An antibody Fv against a LytR/AlgR family response regulator

The starting design is an antibody Fv that sits on a LytR/AlgR family transcription factor from Alloscardovia omnicolens, mainly through its three heavy-chain loops. All structures and outcomes here are computed predictions, with no experimental check.

The target: MRGKTSTVLAITTTDGLRSINLTDVSFLEARDHYVFISTVHGAVYKVRDSMTNQSRVFEQYGFLRVHKSFAVNMKHIEAIYTTEIICAGRSIPIGRSYKKDVQPAFLAYVGGQ

The starting Fv: VH: EVHLVESGGALVKPGGSLKLSCAASGFSIRYHSMSWVRQTPDKRLEWVATITGILYETYYPDSVKGQFTISRDNAKNTLYLQMSSLKSEDTAMYYCSIVDDDDETYWGQGTSVTVSS VL: DVLMTQTPLSLPVSLGDQASISCKSSQSLLDSDDDGELEWYLQKPGQSPKLLVYKVSERASGVPDRFSGSGSGTDFTLKISRVEAEDLGTYYCFQGSFLPSAFGGGTKLEIK

This is the structural model for those sequences.
């Protein structure tokens, strides 16, 4: 059997159109009018867009909005604590309004793998 | 600025039904947990429903479970409370509330429900 | 169910007095995965409740520093260092750590 499906998206970044492998993306971070797409290999892509628009796109690929400024790739979650998630080695805060959904969403993700 | 406006409160007879709305402005309700809280004539506050922002999980106290249904329409930026089989003890001012991105809770002005024969 | 008991029910004061309001839960809020979801609200006559303090001790935006919240476990306190006329009304504590969430019965802060 060939390996699992890689999902690659063409994303318009501030440095031009990029081909991004979503399995390599660890989390999204919103700052000002930009969303920063961080990868597990250290590359970071900058997109002029809102966190809400980017979150809606990435949700269908196993990403979870956890804070006004963060969405995480559930594939790369290492731990979930009361107020934070460890995702690809980074501590990501959990917003209070998101809190009740985070653990159930992750458990559903793991159960469907 | 978060602004919440409840509507749909009315005088209804026992056994009747009523649907309350809470329209939000200045802020998107998408991804945010929202709740209904009621204040009875003796000024006591009671939480009556919560709906989460991602999974739309719903929670109710036993006092209204099976009687009230919370729902949301994110495209209309509106929260709802469907109430059925209303009893005199459901007479209250009904408030909606939201937890914002800074972990603060905001309330609307309330809408009045009176259940009387 | 976790019961929230407020004392006193009525707290008469003179302007400029210090005021202290107690809220006790029937179960330690530390037993919850969502510990520390303890809030204080003020409801002035004719208005909806307004958040004063969340997470036990964090003042909400625009709340003066004469308000302070403290406590842990089962015992929580709201203090007002110098009562002003705008502080009069009914105070409620609220716990969101356990379902069902619950409010205290209220404390009316009023002029002697």
């Amino acid at each position: 059997m060939r390996g699992k499906t890689s999902t690659v998206l063409a994303i318009t970044t501030t440095d031009g159109l990029r081909s991004i492998n979503l399995t390599d993306v660890s989390f999204l971070e919103a700052r000002d009018h930009y969303v920063f797409i961080s990868t597990v290999h250290g590359a970071v892509y900058k997109v002029r867009d809102s966190m809400t628009n980017q979150s809606r796109v990435f949700e269908q690929y196993g990403f979870l909005r956890v804070h006004k400024s963060f969405a995480v790739n559930m594939k790369h979650i290492e731990a979930i604590y009361t107020t934070e998630i460890i995702c690809a080695g980074r501590s990501i805060p959990i917003g209070r309004s998101y809190k009740k959904d985070v653990q159930p969403a992750f458990l559903a993700y793991v159960g469907g793998q | 600025e978060v602004h919440l406006v409840e509507s749909g409160g009315a005088l209804v007879k026992p056994g009747g039904s009523l649907k309350l709305s809470c329209a939000a402005s200045g802020f998107s309700i998408r991804y945010h947990s929202m709740s209904w809280v009621r204040q009875t004539p003796d000024k006591r506050l009671e939480w009556v429903a919560t709906i989460t922002g991602i999974l739309y999980e719903t929670y109710y106290p036993d006092s209204v479970k099976g009687q009230f249904t919370i729902s949301r329409d994110n495209a209309k930026n509106t929260l709802y409370l469907q109430m059925s089989s209303l009893k005199s003890e459901d007479t209250a001012m009904y408030y909606c509330s939201i937890v914002d991105d800074d972990d603060e809770t905001y309330w609307g002005q309330g809408t009045s429900v009176t259940v009387s024969s | 169910d976790v019961l929230m008991t407020q004392t006193p029910l009525s707290l008469p004061v003179s302007l400029g007095d210090q005021a202290s309001i107690s809220c006790k839960s029937s179960q330690s809020l530390l037993d919850s995965d969502d510990d520390g979801e303890l809030e204080w609200y003020l409801q002035k006559p004719g208005q909806s409740p307004k958040l004063l303090v969340y997470k036990v001790s964090e003042r909400a935006s625009g709340v003066p520093d004469r308000f302070s919240g403290s406590g842990s476990g089962t015992d929580f306190t709201l203090k007002i260092s110098r009562v002003e006329a705008e502080d009069l009304g009914t105070y409620y504590c609220f716990q969101g750590s356990f379902l069902p969430s619950a409010f205290g019965g209220g404390t009316k802060l009023e002029i002697k």

Heavy-chain residues carry H:, light-chain residues carry L:, and target residues have no prefix. Numbering runs sequentially along each chain.

CDR-H1 and CDR-H3 meet the target loop holding Arg96 and Ser97, and CDR-H3 also reaches Lys68. CDR-H2 lies against the helix bearing Lys100 and Asp101, while acidic CDR-L1 residues pair with Arg96 and Lys99. Each step makes one replacement in the running best.

Is the Fv predicted to bind better with H:L55Y? No, far worse. H:Leu55 in CDR-H2 packs against Asp101, Pro104 and Ala105, and its backbone hydrogen-bonds to Asp101. With tyrosine there is no reliable placement of the Fv, perhaps because a rigid ring fits poorly against this helix.

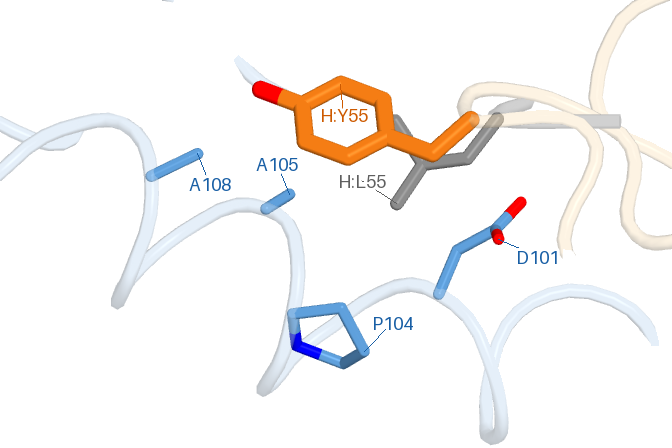
H:L55Y near Asp101, Pro104 and Ala105, with the old side chain gray, the new one orange and target residues blue. Only one of the repeated predictions is pictured each time, with dashes for its possible hydrogen bonds; a bond that most other predictions lack is treated as absent in the text.

Does predicted binding drop with H:D101Y? Yes, steeply. H:Asp101 in CDR-H3 rests against Lys68, and the tyrosine variant has no convincing pose. A small acid plausibly suits that positive neighbor better than a bulky neutral ring.

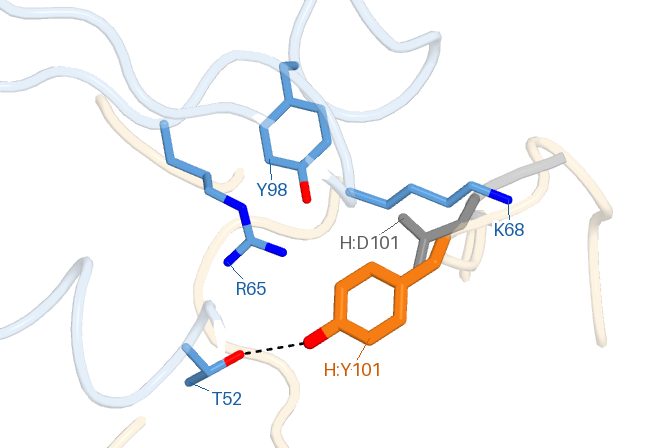
H:D101Y with Arg65, Lys68 and Tyr98.

Is L:D33R bad news for predicted binding? No, it's good news, and it becomes the running best. This CDR-L1 residue only grazes Thr82, whether it is aspartate or arginine, so its contacts do not explain the gain.

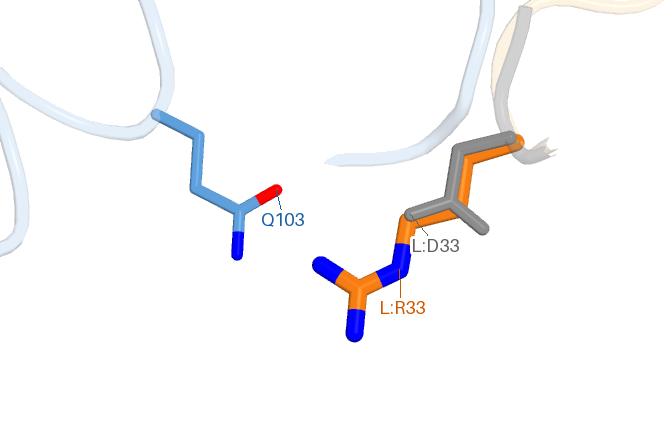
L:D33R with Gln103.

Does L:D35E improve predicted binding? No, it stays about the same. L:Asp35 has no consistent contact, whereas the longer glutamate packs on Thr83 and hydrogen-bonds to it. It also approaches the like charge of Glu84, and L:Glu37 loses a salt bridge to Lys99. These costs may cancel the new contacts, and the aspartate stays.

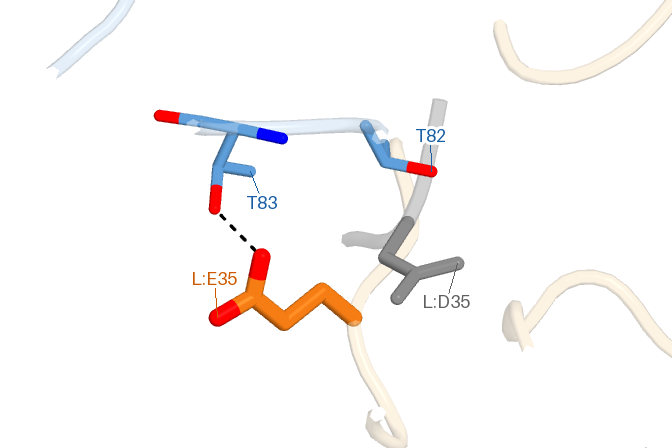
L:D35E with Thr82 and Thr83, the old binder overlaid on the new pose.

With L:Arg33 in place, does H:D101Y lower predicted binding? Yes, sharply again. Exchanging the aspartate beside Lys68 for tyrosine once more leaves the pose uncertain, so the light-chain change does nothing to accommodate the ring.

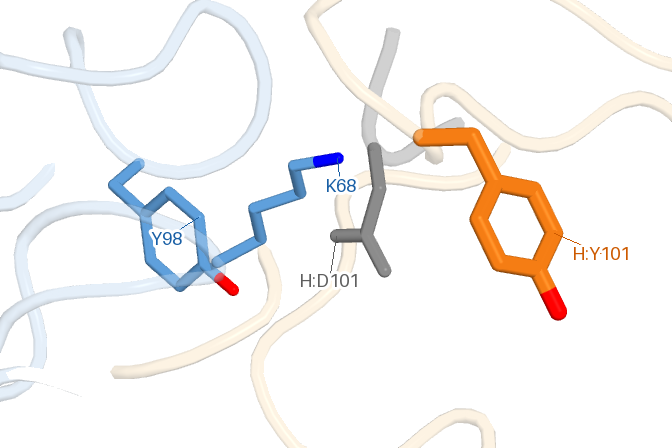
H:D101Y with Lys68 and Tyr98.

Is H:L55N a setback for predicted binding? Yes, a large one, with no dependable pose. Asparagine is close to leucine in size, so bulk alone cannot explain the trouble at this position. Its polar amide is probably a poor substitute for the hydrocarbon lying on Pro104 and Ala105.

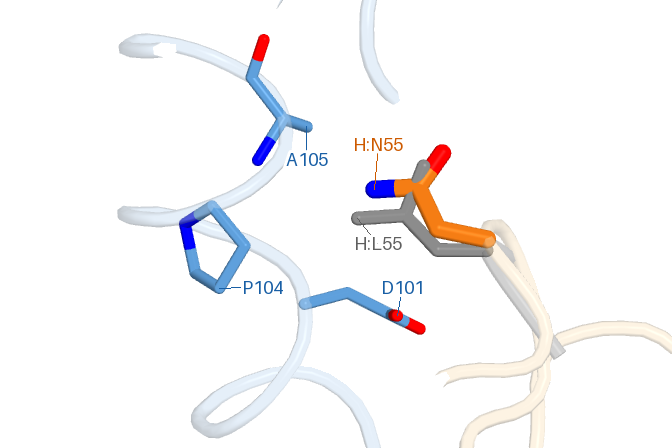
H:L55N with Asp101, Pro104 and Ala105.

Is the Fv expected to bind better with H:T105S? No, worse. H:Thr105 in CDR-H3 hydrogen-bonds to Arg96, while serine makes no lasting contact. Both have a hydroxyl, which suggests that threonine's methyl group helps hold it in position.

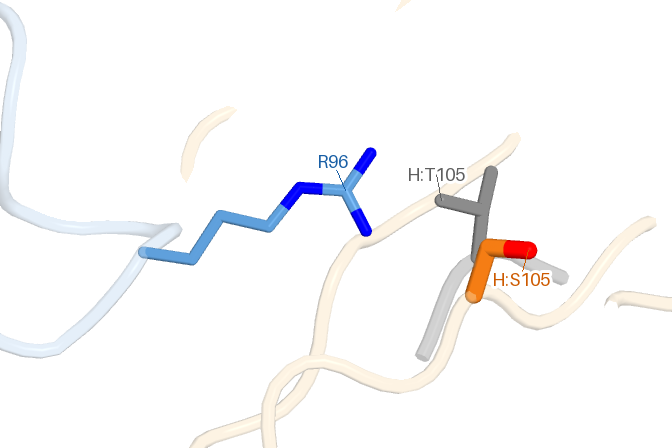
H:T105S with Arg96.

Does predicted binding fall with H:Y31G? Yes, it falls. H:Tyr31 in CDR-H1 hydrogen-bonds to Glu59 and packs against Glu59, Arg65 and Tyr98, but glycine merely brushes Ser97 and Tyr98. Neighboring H:Arg30 also loses its packing on Arg56. New contacts elsewhere apparently cannot make up for the missing ring and hydroxyl.

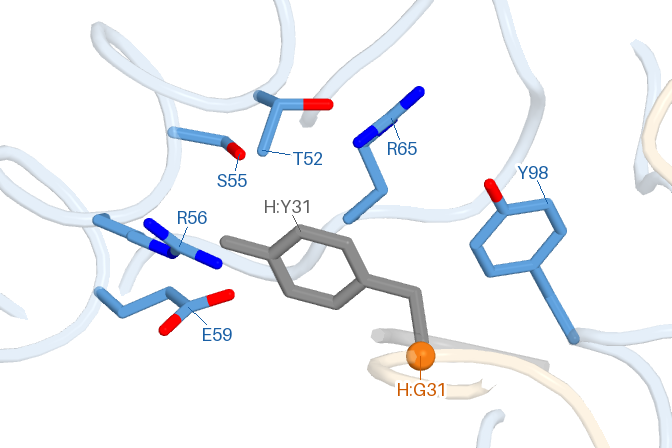
H:Y31G with Arg56, Glu59, Arg65 and Tyr98.

Is H:L55R bad news for predicted binding? No, neither good nor bad, so leucine stays. Arginine keeps the backbone hydrogen bond to Asp101 and the packing on Asp101, Pro104 and Ala105. Its flexible hydrocarbon stem may stand in for leucine in a way that neither tyrosine's ring nor asparagine's short amide can.

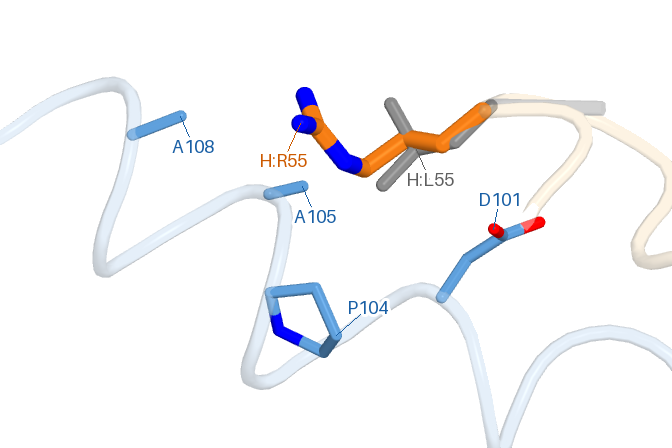
H:L55R with Asp101, Pro104, Ala105 and Ala108.

Does H:S33G strengthen predicted binding? No, it weakens it. H:Ser33 in CDR-H1 hydrogen-bonds to Ser97 through both its backbone and its side chain, and the glycine variant cannot be placed with confidence. Removing the side chain may cost a contact and loosen the backbone together.

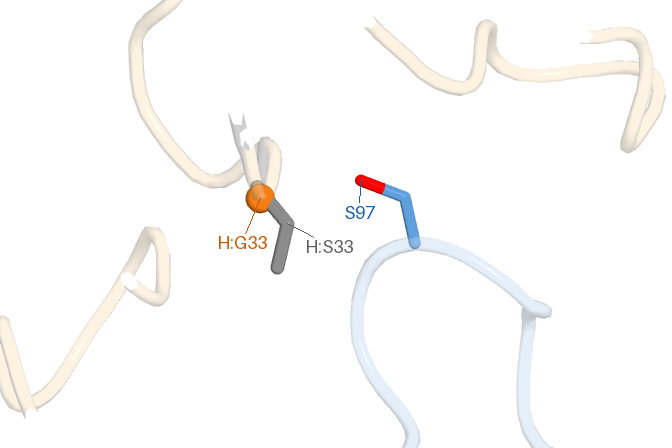
H:S33G with Ser97.

Does predicted binding drop with H:V99I? No, it climbs, and the replacement is kept. Like valine, isoleucine at this CDR-H3 position packs on Arg96 and Ser97 and makes a backbone hydrogen bond to Ser97. H:His32 now hydrogen-bonds to Ser97 too. The extra carbon may give a snugger fit while preserving the branched shape.

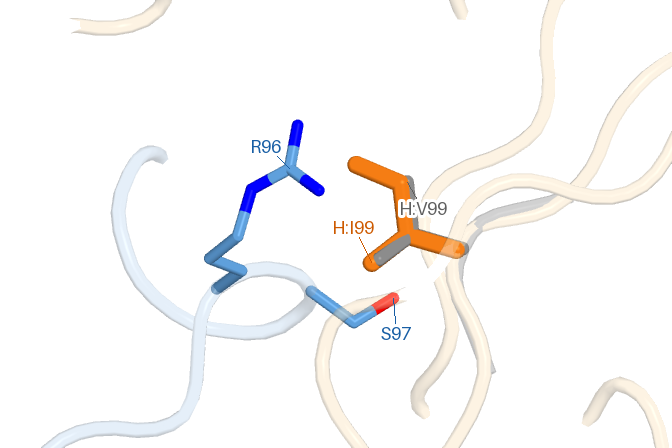
H:V99I with Arg96 and Ser97.

Does H:S33Q hurt predicted binding? No, it helps greatly and joins the running best. Glutamine keeps the backbone hydrogen bond to Ser97 and trades serine's side-chain bond for packing on that residue. H:Ile54 gains contact with Tyr98, while H:His32 lets go of Ser97. Together with the glycine result, this suggests that filling the space beside Ser97 matters more than having a hydroxyl there.

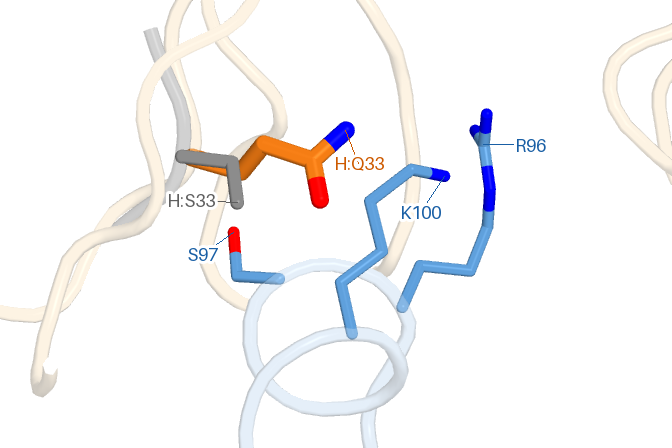
H:S33Q with Arg96, Ser97 and Lys100.

Is the Fv predicted to bind better with L:R33F? No, about the same, and arginine remains. Where arginine skims Tyr81 and Thr82, phenylalanine packs on both and adds a backbone hydrogen bond to Thr82. Elsewhere, L:Lys55 gains contact with Arg96 and H:Ile54 loses Tyr98. Closer contact at this edge brings no clear benefit.

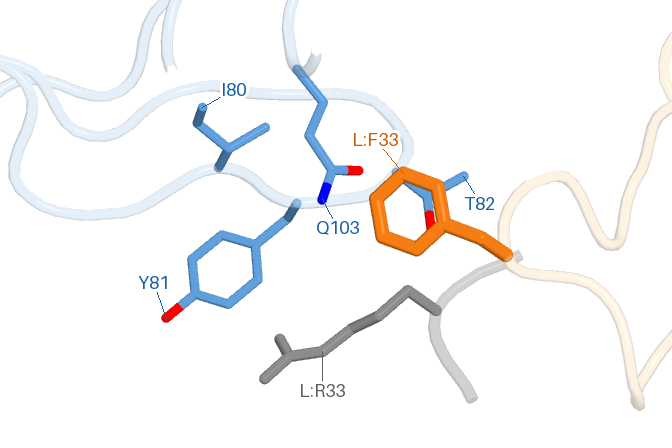
L:R33F with Tyr81 and Thr82, the old binder overlaid on the new pose.

Does predicted binding slip when L:R33D restores the original residue? No, it holds steady, and the running best is unchanged. Aspartate just reaches Thr82, L:Lys55 again meets Arg96, and both H:Ile54's packing on Tyr98 and H:Thr105's bond to Arg96 disappear. Arginine's earlier advantage does not show here, so it may depend on the rest of the design.

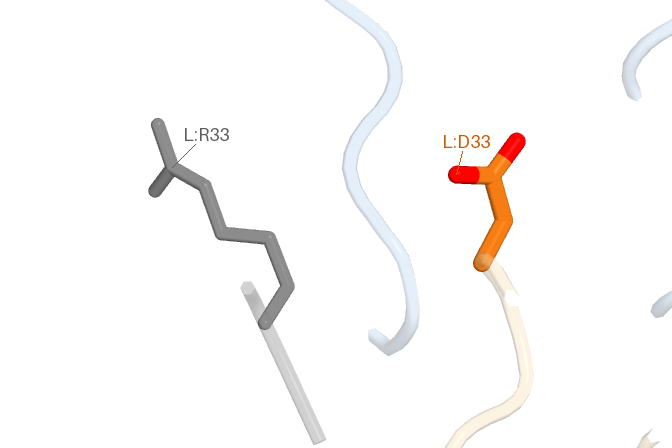
L:R33D, the old binder overlaid on the new pose, with no target residue close enough to draw.

Is H:D100Y bad news for predicted binding? No, it's good news, and it is carried forward. H:Asp100 in CDR-H3 hardly touches Ser97, whereas tyrosine packs on Lys68, probably against the lysine's hydrocarbon stem. H:Tyr31 shifts from Tyr98 toward Ser55 and Arg56, and H:Asp102 gives up its salt bridge to Lys68. The gain may come from the new packing, the rearrangement or both.

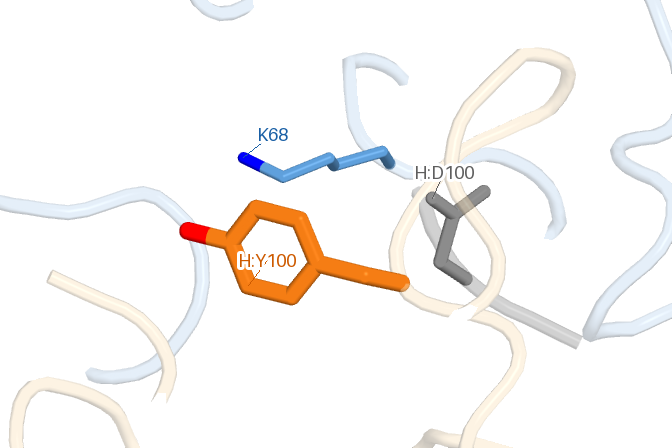
H:D100Y with Lys68.

Does H:T52Y improve predicted binding? No, it makes it worse, so threonine stays. Both side chains at this CDR-H2 position pack on Lys100 and Asp101, but tyrosine lacks threonine's hydrogen bond to Asp101. H:Gln33 and H:Tyr59 also lose Lys100, and H:Leu55 loses its packing on Asp101, as though the ring crowds its neighbors off the helix.

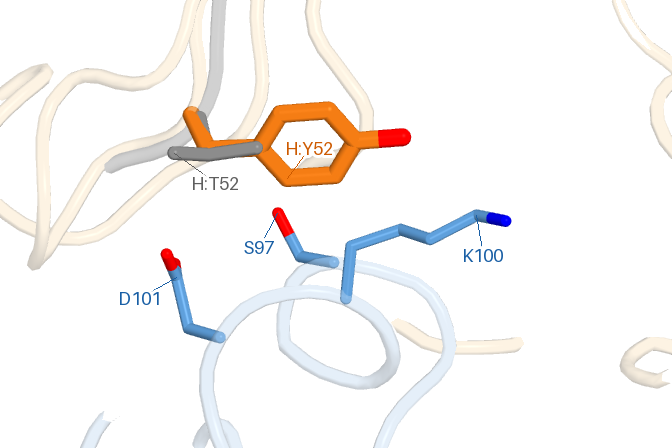
H:T52Y with Ser97, Lys100 and Asp101.

The best design overall combines L:D33R, H:V99I, H:S33Q and H:D100Y. It is predicted to bind far better than the start, with a confidently modelled interface.

Its sequence: VH: EVHLVESGGALVKPGGSLKLSCAASGFSIRYHQMSWVRQTPDKRLEWVATITGILYETYYPDSVKGQFTISRDNAKNTLYLQMSSLKSEDTAMYYCSIIYDDDETYWGQGTSVTVSS VL: DVLMTQTPLSLPVSLGDQASISCKSSQSLLDSRDDGELEWYLQKPGQSPKLLVYKVSERASGVPDRFSGSGSGTDFTLKISRVEAEDLGTYYCFQGSFLPSAFGGGTKLEIK

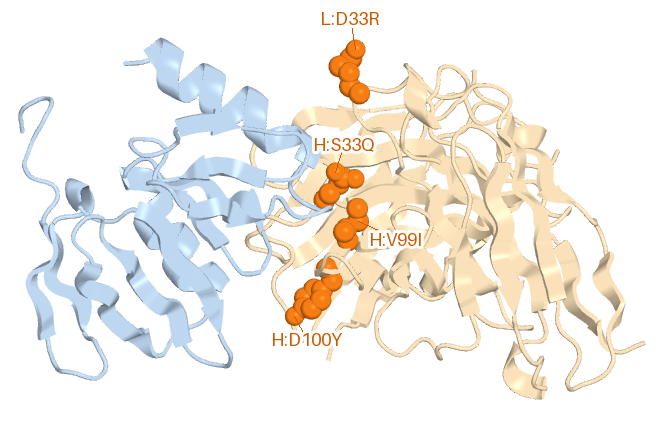
The final complex, with the target pale blue, the binder pale orange and side chains that differ from the start as orange spheres.

The predictions favor a binder that fits closely around the target's Arg96 and Ser97. That means isoleucine at H:99 and glutamine at H:33 for packing and backbone hydrogen bonds, with H:Thr105 bonding to Arg96. In the light chain, L:Glu39 and L:Glu37 supply salt bridges to Arg96 and Lys99, though neither is varied here.

Along the helix from Lys100 to Ala105, they favor a small hydrogen-bonding threonine at H:52 and a flexible hydrocarbon stretch at H:55, from leucine or arginine. Beside Lys68, they favor tyrosine at H:100 and aspartate at H:101. H:Tyr31 supplies a ring and hydroxyl for the patch around Glu59 and Arg65.

The replacements to avoid, by these predictions, are tyrosine at H:52, H:55 or H:101, asparagine at H:55, glycine at H:31 or H:33, and serine at H:105. L:33 and L:35 are more forgiving, and extra contacts there do not by themselves improve predicted binding.